Binding a Lysine-Rich Helix of a Viral HNH Endonuclease

A protein surface rich in lysine poses an awkward chemical problem. Each lysine is flexible and ends in a well-hydrated charge, yet its stem is hydrocarbon, so a binder may either pair with the tip or pack along the chain. The site considered here, on an HNH endonuclease from a viral metagenome, mixed such residues with aromatic, aliphatic and amide groups along a helix and its adjoining loop.

Target sequence: MNKQIEISGKRNIDKINKTRKPQRKVSENWKIDESLFTNKKQLELINKIYLEEEGEEELWVKREIKKKIYGYKNQDLTKKIINLNKLISLDQTVERLVESKLKCFYCKENCDLVYKDILAKKQWTLDRINNNEGHNYDNVVISCYECNIKRGDMNSERFKRGKEIKIVRKEF

Starting minibinder, 81 residues: SALEKGWREAKELMKKYGLDTSVLDQDLDEISYEEAKMYLMEAMMEVIEYLHKKGENEALERAMEIYEEISDAIEEEEAAQ

Modelled complex:
């Protein structure tokens, strides 16, 4: 017997998802040290994670990175663009975060590895260079959430060039 | 519910292939709906990646179909409410 629970429409779900403040639970543990939210500490953590050092903070942050990567994998599958041969791995993602020094590819501002708000503008993301492909290791750059959204479907190099032109004009 | 049905199916698949079921051993009543949805789809992706790595193409195709069926059932249930 196929029972379907009635939802009073798509709008209720969209309203919950869109109007819902991020739940407080980027961290389950009330003991998270506030120093974790500094760029200096986050750079130390990502390097330690890359070196496979164990520690309570390193393991927690690594788990949060893994969760975000699974979200990207799910997106690729749902959009029917998943490439299981090229899908970026956790190790590859950590390597990219280290290489980027947590700087956004576009605006060059610091990206947050640790953040409280699920929609934090400066949280790190994987931005797909070619939007017709998935989060493959050869198709992503580290970008802050704000730049990722603003670029949308715009060509990655064109968007990057636009940011660079603004910087040069201000110096003249 | 579509979530409960998918949860059982994903756990059975993980057991079948010897994958770690600890996340899906959690009590659904003790986690939020959105968290449960996330864990479920992550578990299905883990099954898919495992089967791909092992070259089990027939099982892989079936697992991807199951993933879509679960996702569609959840979406339909949410839209109906």
């Amino acid at each position: 017997m196929n029972k379907q629970i009635e939802i009073s429409g798509k709008r209720n779900i969209d309203k919950i998802n869109k109007t819902r403040k991020p739940q407080r639970k980027v961290s389950e543990n009330w003991k998270i040290d506030e120093s974790l939210f500094t760029n200096k500490k986050q750079l130390e953590l990502i390097n330690k994670i890359y070196l496979e050092e164990e520690g309570e903070e390193e393991l927690w942050v690594k788990r949060e990175i893994k969760k975000k990567i699974y979200g990207y994998k799910n997106q690729d599958l749902t959009k029917k663009i998943i490439n299981l041969n090229k899908l970026i791995s956790l190790d590859q993602t950590v390597e990219r975060l280290v290489e980027s020094k947590l700087k956004c590819f576009y605006c060059k501002e610091n990206c947050d590895l640790v953040y409280k708000d699920i929609l934090a503008k400066k949280q790190w993301t994987l931005d797909r260079i070619n939007n017709n492909e998935g989060h493959n290791y050869d198709n992503v750059v580290i970008s802050c959430y704000e730049c990722n959204i603003k670029r949308g479907d715009m060509n990655s190099e064109r968007f990057k060039r636009g940011k660079e032109i603004k910087i040069v004009r201000k110096e003249f | 519910s579509a979530l409960e049905k998918g949860w059982r199916e994903a756990k059975e698949l993980m057991k079948k292939y010897g994958l770690d079921t600890s996340v899906l051993d959690q009590d659904l009543d003790e986690i939020s709906y959105e968290e449960a949805k996330m864990y479920l789809m992550e578990a299905m992706m883990e099954v898919i990646e495992y089967l791909h790595k092992k070259g089990e193409n027939e099982a892989l195709e079936r697992a991807m179909e199951i993933y879509e069926e679960i996702s569609d059932a959840i979406e339909e249930e949410e839209a109906a409410q």

The starting binder met the target through its second and third helices. From helix 2, Glu42 lay against target Tyr70, Met45 against target Lys73, Leu77 and Ile82, and Glu49 formed a salt bridge with target Lys73. Ile48, His52 and Leu60 gathered around target Leu84. From helix 3, Tyr67 hydrogen-bonded to target Asn74, and Glu68 paired with target Lys80.

All structures and effects described here were computed rather than measured. Each candidate was made from the current lead, the best design up to that point, and compared with it. Changes always refer to binder residues.

1. Glu78Arg and Ala80Val altered two helix 3 residues that had no steady contact with the target. The binder carrying them was predicted to match the current lead. Neither new side chain engaged the target, which probably explained the indifference, although the binder shifted and its Met45 reached target Tyr70. The starting design remained the lead.

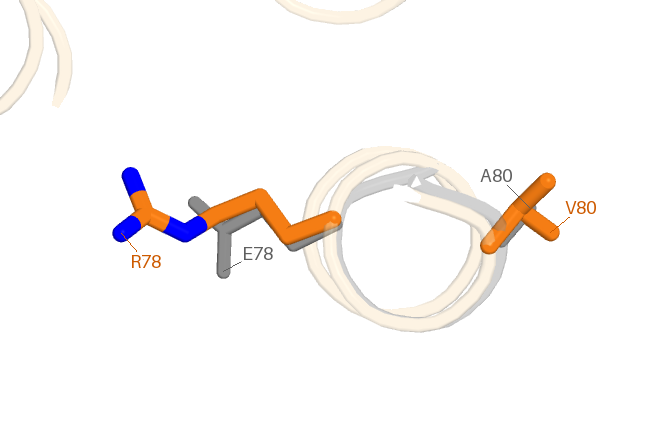
Glu78Arg and Ala80Val, with no target residue near enough to draw; in close-ups, old side chains are gray, new ones orange and target residues blue. In every panel, a dashed line is a polar contact in that particular model; a bond that most other predictions lack is treated as absent in the text.

2. Glu42Gln replaced the helix 2 acid resting on target Tyr70 with its amide. With this change in place, the modelled binder fell far behind the current lead. No reliable binding arrangement emerged, so contacts could not explain the loss. Glutamine may have given up an attraction to the basic surface while offering no better packing. The change was discarded.

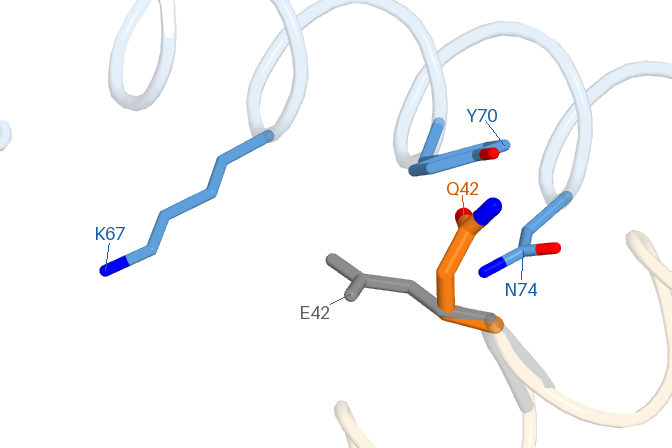
Glu42Gln laid onto the earlier pose, with target Lys67, Tyr70 and Asn74.

3. Tyr33Lys and Ile48Leu both fell in helix 2, where Tyr33 made no lasting contact and Ile48 packed against target Leu84. Predicted binding strength was lower than for the current lead. The candidate could not be placed with confidence. Altered branching beside target Leu84 might have been responsible, but so might the lost aromatic ring, and neither change was kept.

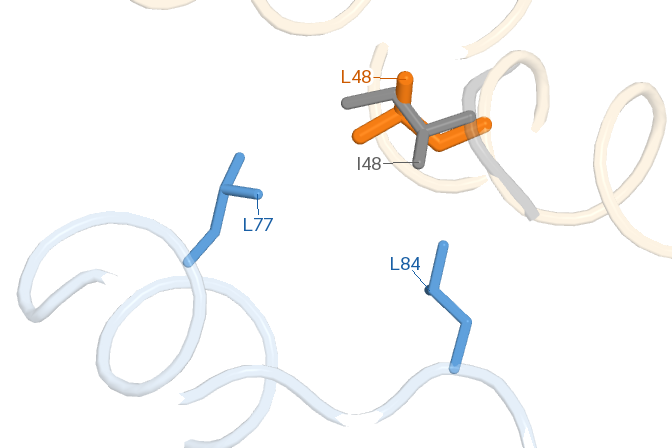
Ile48Leu laid onto the earlier pose, with target Leu77 and Leu84.

4. Met41Ala shortened a helix 2 residue that only grazed target Asn74, while Gln81Asn altered the unengaged C-terminus. The pair left predicted affinity about the same. In a shifted pose, Ala41 packed against target Asn74 and Met45 gained target Tyr70, so closer approach may have compensated for the smaller side chain. The lead was unchanged.

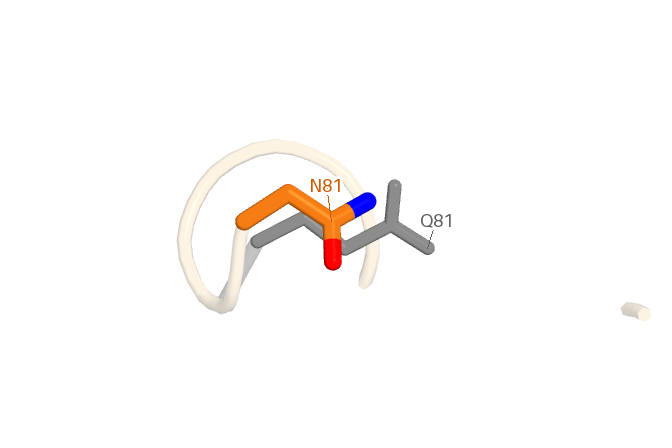
Gln81Asn, with the old binder laid onto the new pose and no target residue in range.

5. His52Glu removed the helix 2 imidazole that packed on target Leu84 and hydrogen-bonded to target Asn85; Ala80Lys accompanied it at a position without steady contact. Judged against the current lead, they conferred greatly diminished predicted binding. No dependable pose was found. A carboxylate would be a poor neighbour for leucine, making position 52 the likelier cause, though it was not tested alone. Both were rejected.

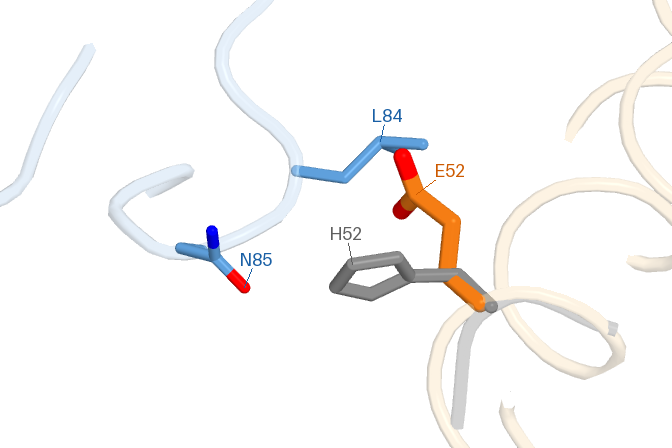
His52Glu laid onto the earlier pose, with target Leu84 and Asn85.

6. Glu68Lys reversed the charge of the helix 3 residue that formed a salt bridge with target Lys80. The candidate's predicted affinity increased. Lys68 made no steady contact, so the gain had no direct explanation at the interface. The binder did move, and the old bridge may have held it in a less favorable position. This candidate became the current lead.

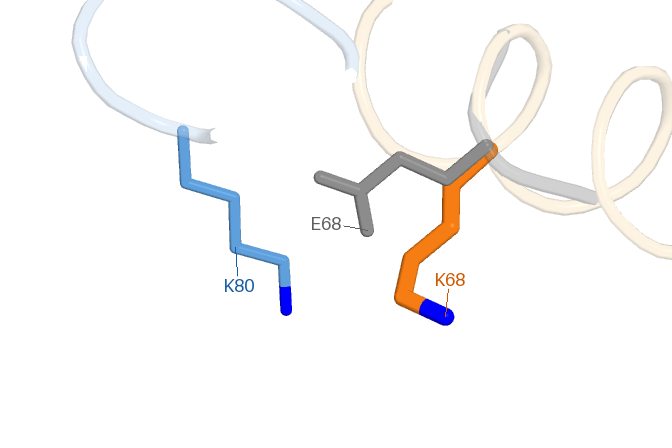
Glu68Lys and target Lys80, with the old binder laid onto the new pose.

7. Glu42Ile changed the acid lying on target Tyr70, and Ser71Lys lengthened an unengaged helix 3 residue. The binder carrying both was predicted to outperform the current lead. Ile42 retained target Tyr70, while Lys71 hydrogen-bonded to target Asn74 and Thr78. As the pose adjusted, Met41 settled against target Tyr70, Gly71 and Asn74, and Met45 left target Ile82. Isoleucine plausibly suited the aromatic ring, and lysine could reach polar groups beyond serine's range, but their contributions were not separable. Both were carried forward.

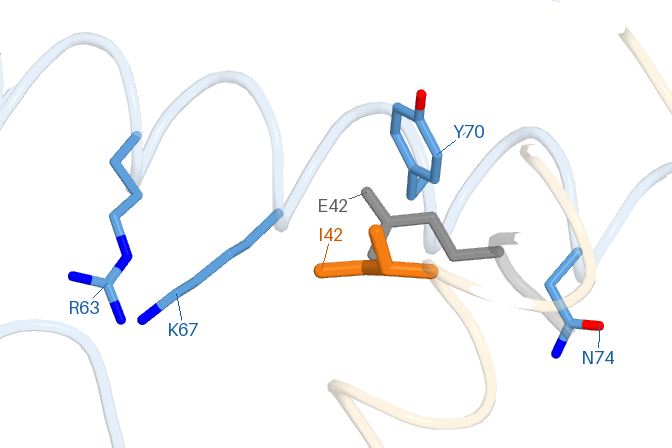
Glu42Ile with target Arg63, Lys67, Tyr70 and Asn74.

8. Met38Gln placed an amide on the helix 2 residue that packed against target Lys67. With it, the binder was predicted to outbind the current lead. Gln38 preserved that contact, and a shift allowed binder Glu35 to form a salt bridge with the same lysine and binder Tyr39 to pack against it. A slender, polar side chain probably suited this charged neighbourhood, letting both the tip and stem of the lysine find partners. The change joined the lead.

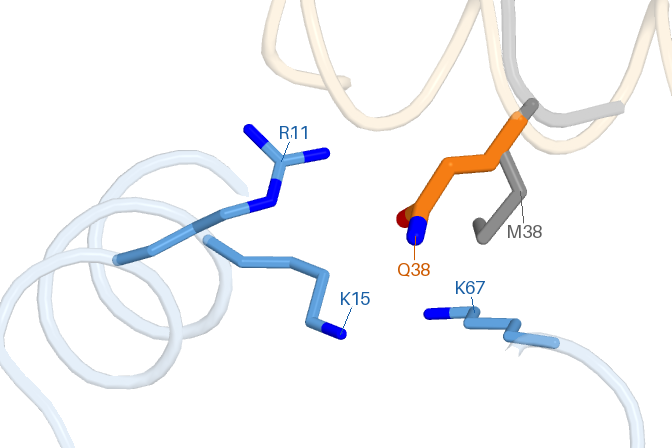
Met38Gln with target Arg11, Lys15 and Lys67.

9. Ile31Leu, in the loop before helix 2, and Glu34Asp, within that helix, were conservative changes at positions lacking steady target contact. Computed binding strength was far lower than for the current lead. Neither new residue engaged the target, but the binder moved: Met45 gained target Leu77 and Ile82, while Met64 lost target Leu77. These exchanges hardly explained so large a decline, which may have arisen within the binder's own fold. Neither change was retained.

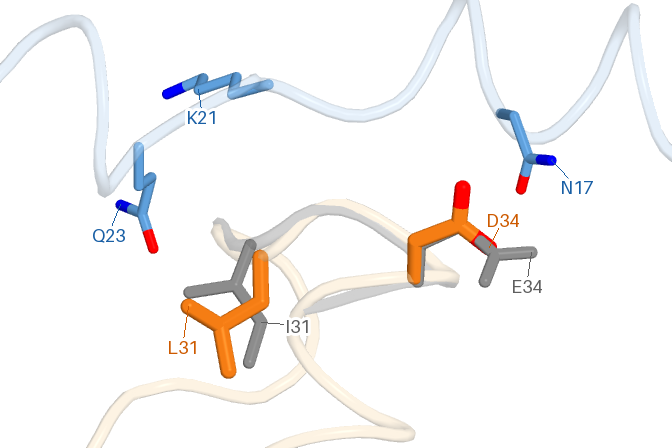
Glu34Asp and Ile31Leu with target Asn17, Lys21 and Gln23, the old binder laid onto the new pose.

10. Gln38Tyr substituted an aromatic ring for the amide beside target Lys67. The change severely compromised predicted affinity. Tyr38 still touched the lysine, but binder Glu35 lost its salt bridge to it, and binder Tyr39 and Ile42 lost their packing against it. The bulky ring apparently kept its own contact at its neighbours' expense. Gln38 stayed.

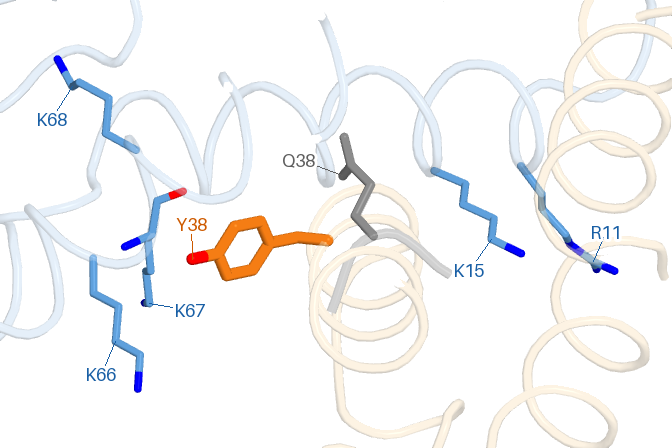
Gln38Tyr with target Arg11, Lys15, Lys66, Lys67 and Lys68.

11. Glu30Arg and Glu34Val removed two acids, from the loop and helix 2 respectively, neither steadily touching the target. Relative to the current lead, they conferred no clear change in predicted binding. Arg30 merely brushed target Lys21, Gln23 and Lys25, and Val34 remained unengaged, suggesting that these charges contributed little. The lead stood.

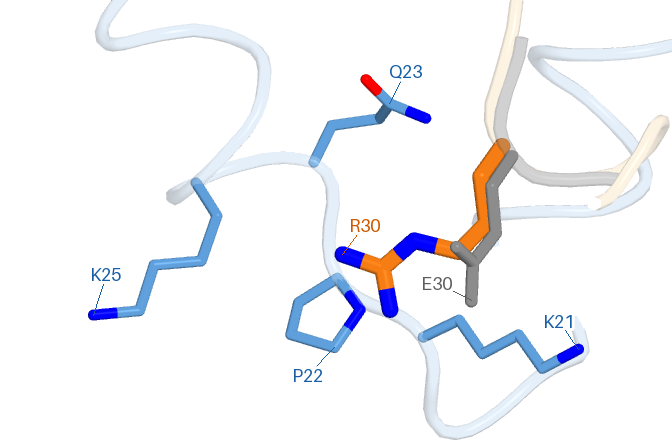
Glu30Arg with target Lys21, Pro22, Gln23 and Lys25, the old binder laid onto the new pose.

12. Tyr39Lys and Ile42Glu introduced charges at two helix 2 positions that packed on target Lys67, with Ile42 also covering target Tyr70. Predicted affinity decreased sharply. No trustworthy pose remained. Lys39 may have repelled the target lysine, and restoring Glu42 may have sacrificed nonpolar packing, but the pairing left the cause unresolved. Both were dropped.

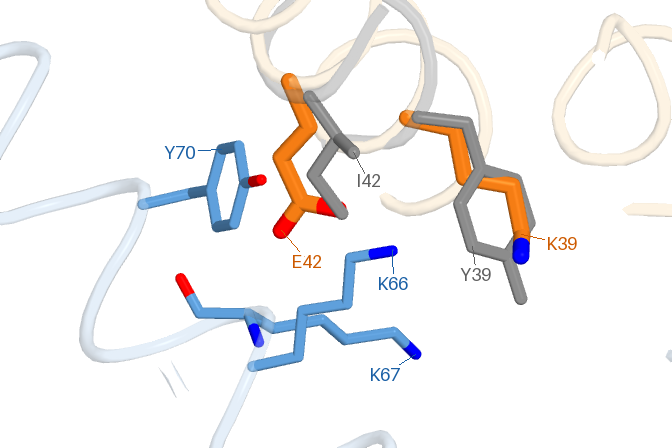
Ile42Glu and Tyr39Lys laid onto the earlier pose, with target Lys66, Lys67 and Tyr70.

13. His52Trp enlarged the ring that met target Leu84 and Asn85. The resulting binder was predicted to underperform the current lead by a wide margin. Trp52 packed on target Leu84 but made no hydrogen bond to target Asn85. Binder Ile48 and Leu60 lost that leucine, and Glu46 lost a salt bridge with target Lys66. New contacts from Met45 to target Leu77 and Glu49 to target Leu84 did not compensate. The indole was probably too large for this cluster, and His52 was kept.

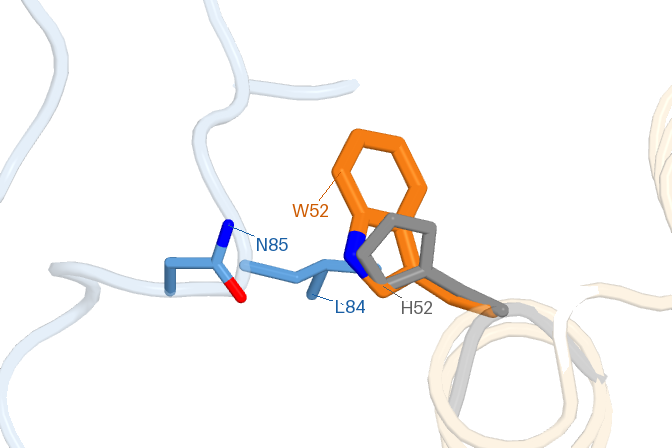
His52Trp with target Leu84 and Asn85, the old binder laid onto the new pose.

14. Met45Phe changed the helix 2 residue then touching target Tyr70 and Lys73, and Met64Leu the helix 3 residue on target Leu77. With both in place, the modelled binder surpassed the current lead. Phe45 kept the earlier contacts and added target Asn74, Leu77 and Ile82. Leu64 retained target Leu77, while binder Lys71 lost its hydrogen bond to target Thr78. The broad ring plausibly filled the central nonpolar patch more completely, although leucine may also have contributed. Both changes entered the lead.

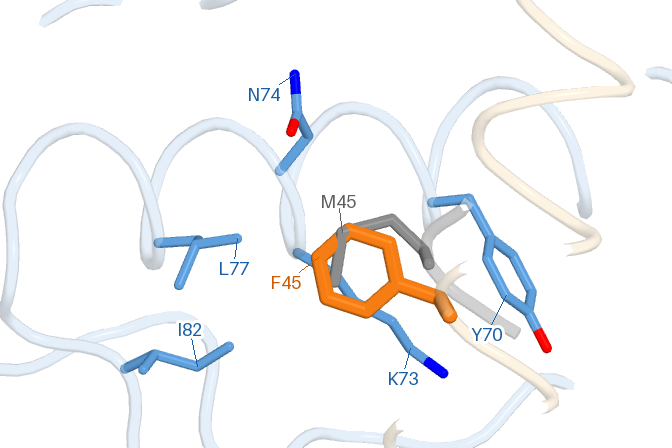
Met45Phe with target Tyr70, Lys73, Asn74, Leu77 and Ile82.

15. Phe45Met reverted that widely contacting ring, and His52Phe replaced the imidazole at target Leu84 and Asn85. Predicted binding strength was below that of the current lead. Met45 reached only target Tyr70 and Lys73. Phe52 packed on both loop residues but could not hydrogen-bond, and binder Leu60 lost target Leu84. Either change could have accounted for the decline, and neither was adopted.

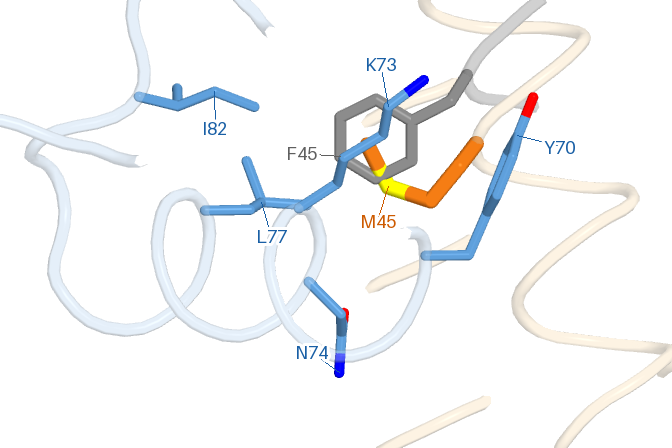
Phe45Met with target Tyr70, Lys73, Asn74, Leu77 and Ile82.

16. Gln38Gly removed the side chain lying on target Lys67, while His52Phe again replaced the hydrogen-bonding partner of target Asn85. Together they compromised predicted affinity. Gly38 had no steady contact, and Phe52 again offered packing alone. The recurrence cast suspicion on Phe52, but glycine also forfeited a contact and tends to destabilize helices. The lead was retained.

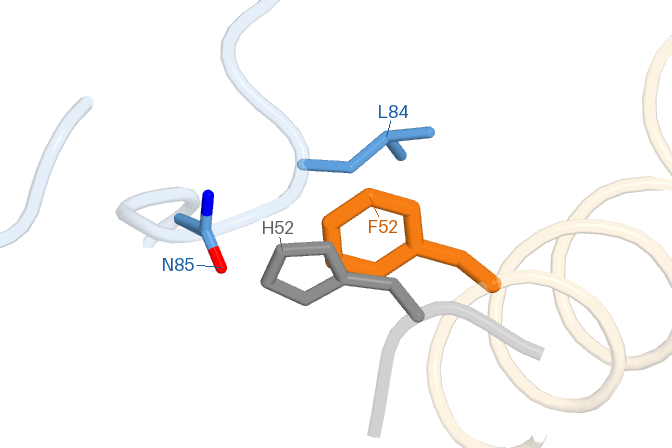
His52Phe with target Leu84 and Asn85.

17. Lys5Arg exchanged basic residues in helix 1, at a position without steady target contact. Against the current lead, it conferred essentially no change in predicted binding. Arg5 likewise stayed clear of the target, as was reasonable for a helix outside the interface. It was not carried forward.

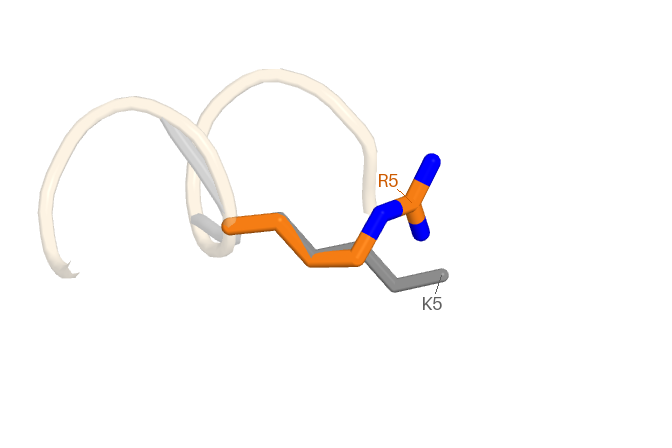
Lys5Arg, with the old binder laid onto the new pose and no target residue nearby.

The best design overall was candidate 14, carrying Met38Gln, Glu42Ile, Met45Phe, Met64Leu, Glu68Lys and Ser71Lys. It was predicted to bind far better than the starting design, with a confidently modelled interface.

Final sequence: SALEKGWREAKELMKKYGLDTSVLDQDLDEISYEEAKQYLMIAMFEVIEYLHKKGENEALERALEIYKEIKDAIEEEEAAQ

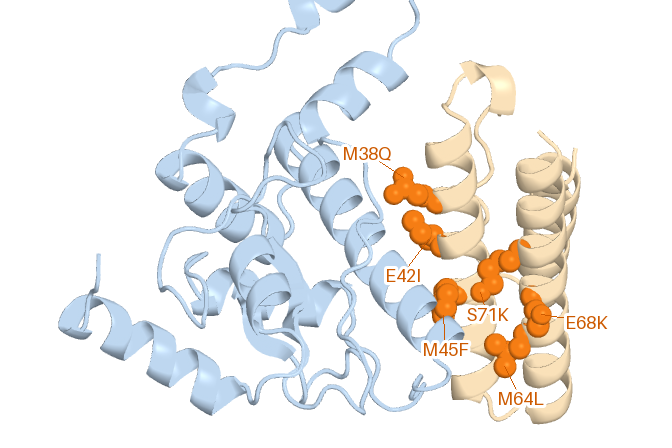
The final complex, with the target pale blue, the binder pale orange and side chains differing from the start as orange spheres.

The predictions favored a nonpolar centre flanked by polar partners. At the centre, binder Met41, Ile42 and the aromatic Phe45 covered target Tyr70, while Phe45, Leu64 and Tyr67 enclosed target Leu77. Binder Tyr67 and Lys71 donated or shared hydrogen bonds with target Asn74. Acids at binder positions 35, 46 and 49 paired with target Lys67, Lys66 and Lys73 respectively, and a slim, polar Gln38 alongside Tyr39 packed against target Lys67. At the target's loop, the preferred arrangement was aliphatic Ile48 and Leu60 against target Leu84, with His52 compact enough to join them and able to hydrogen-bond to target Asn85.

The predictions disfavored tyrosine at binder position 38, glutamine at 42 and tryptophan at 52, and every other candidate that replaced His52 also lost ground. They cautioned, too, against assuming that conservative changes near the start of helix 2 were harmless, or that every target lysine needed an opposing acid: at position 68, they favored giving up the salt bridge.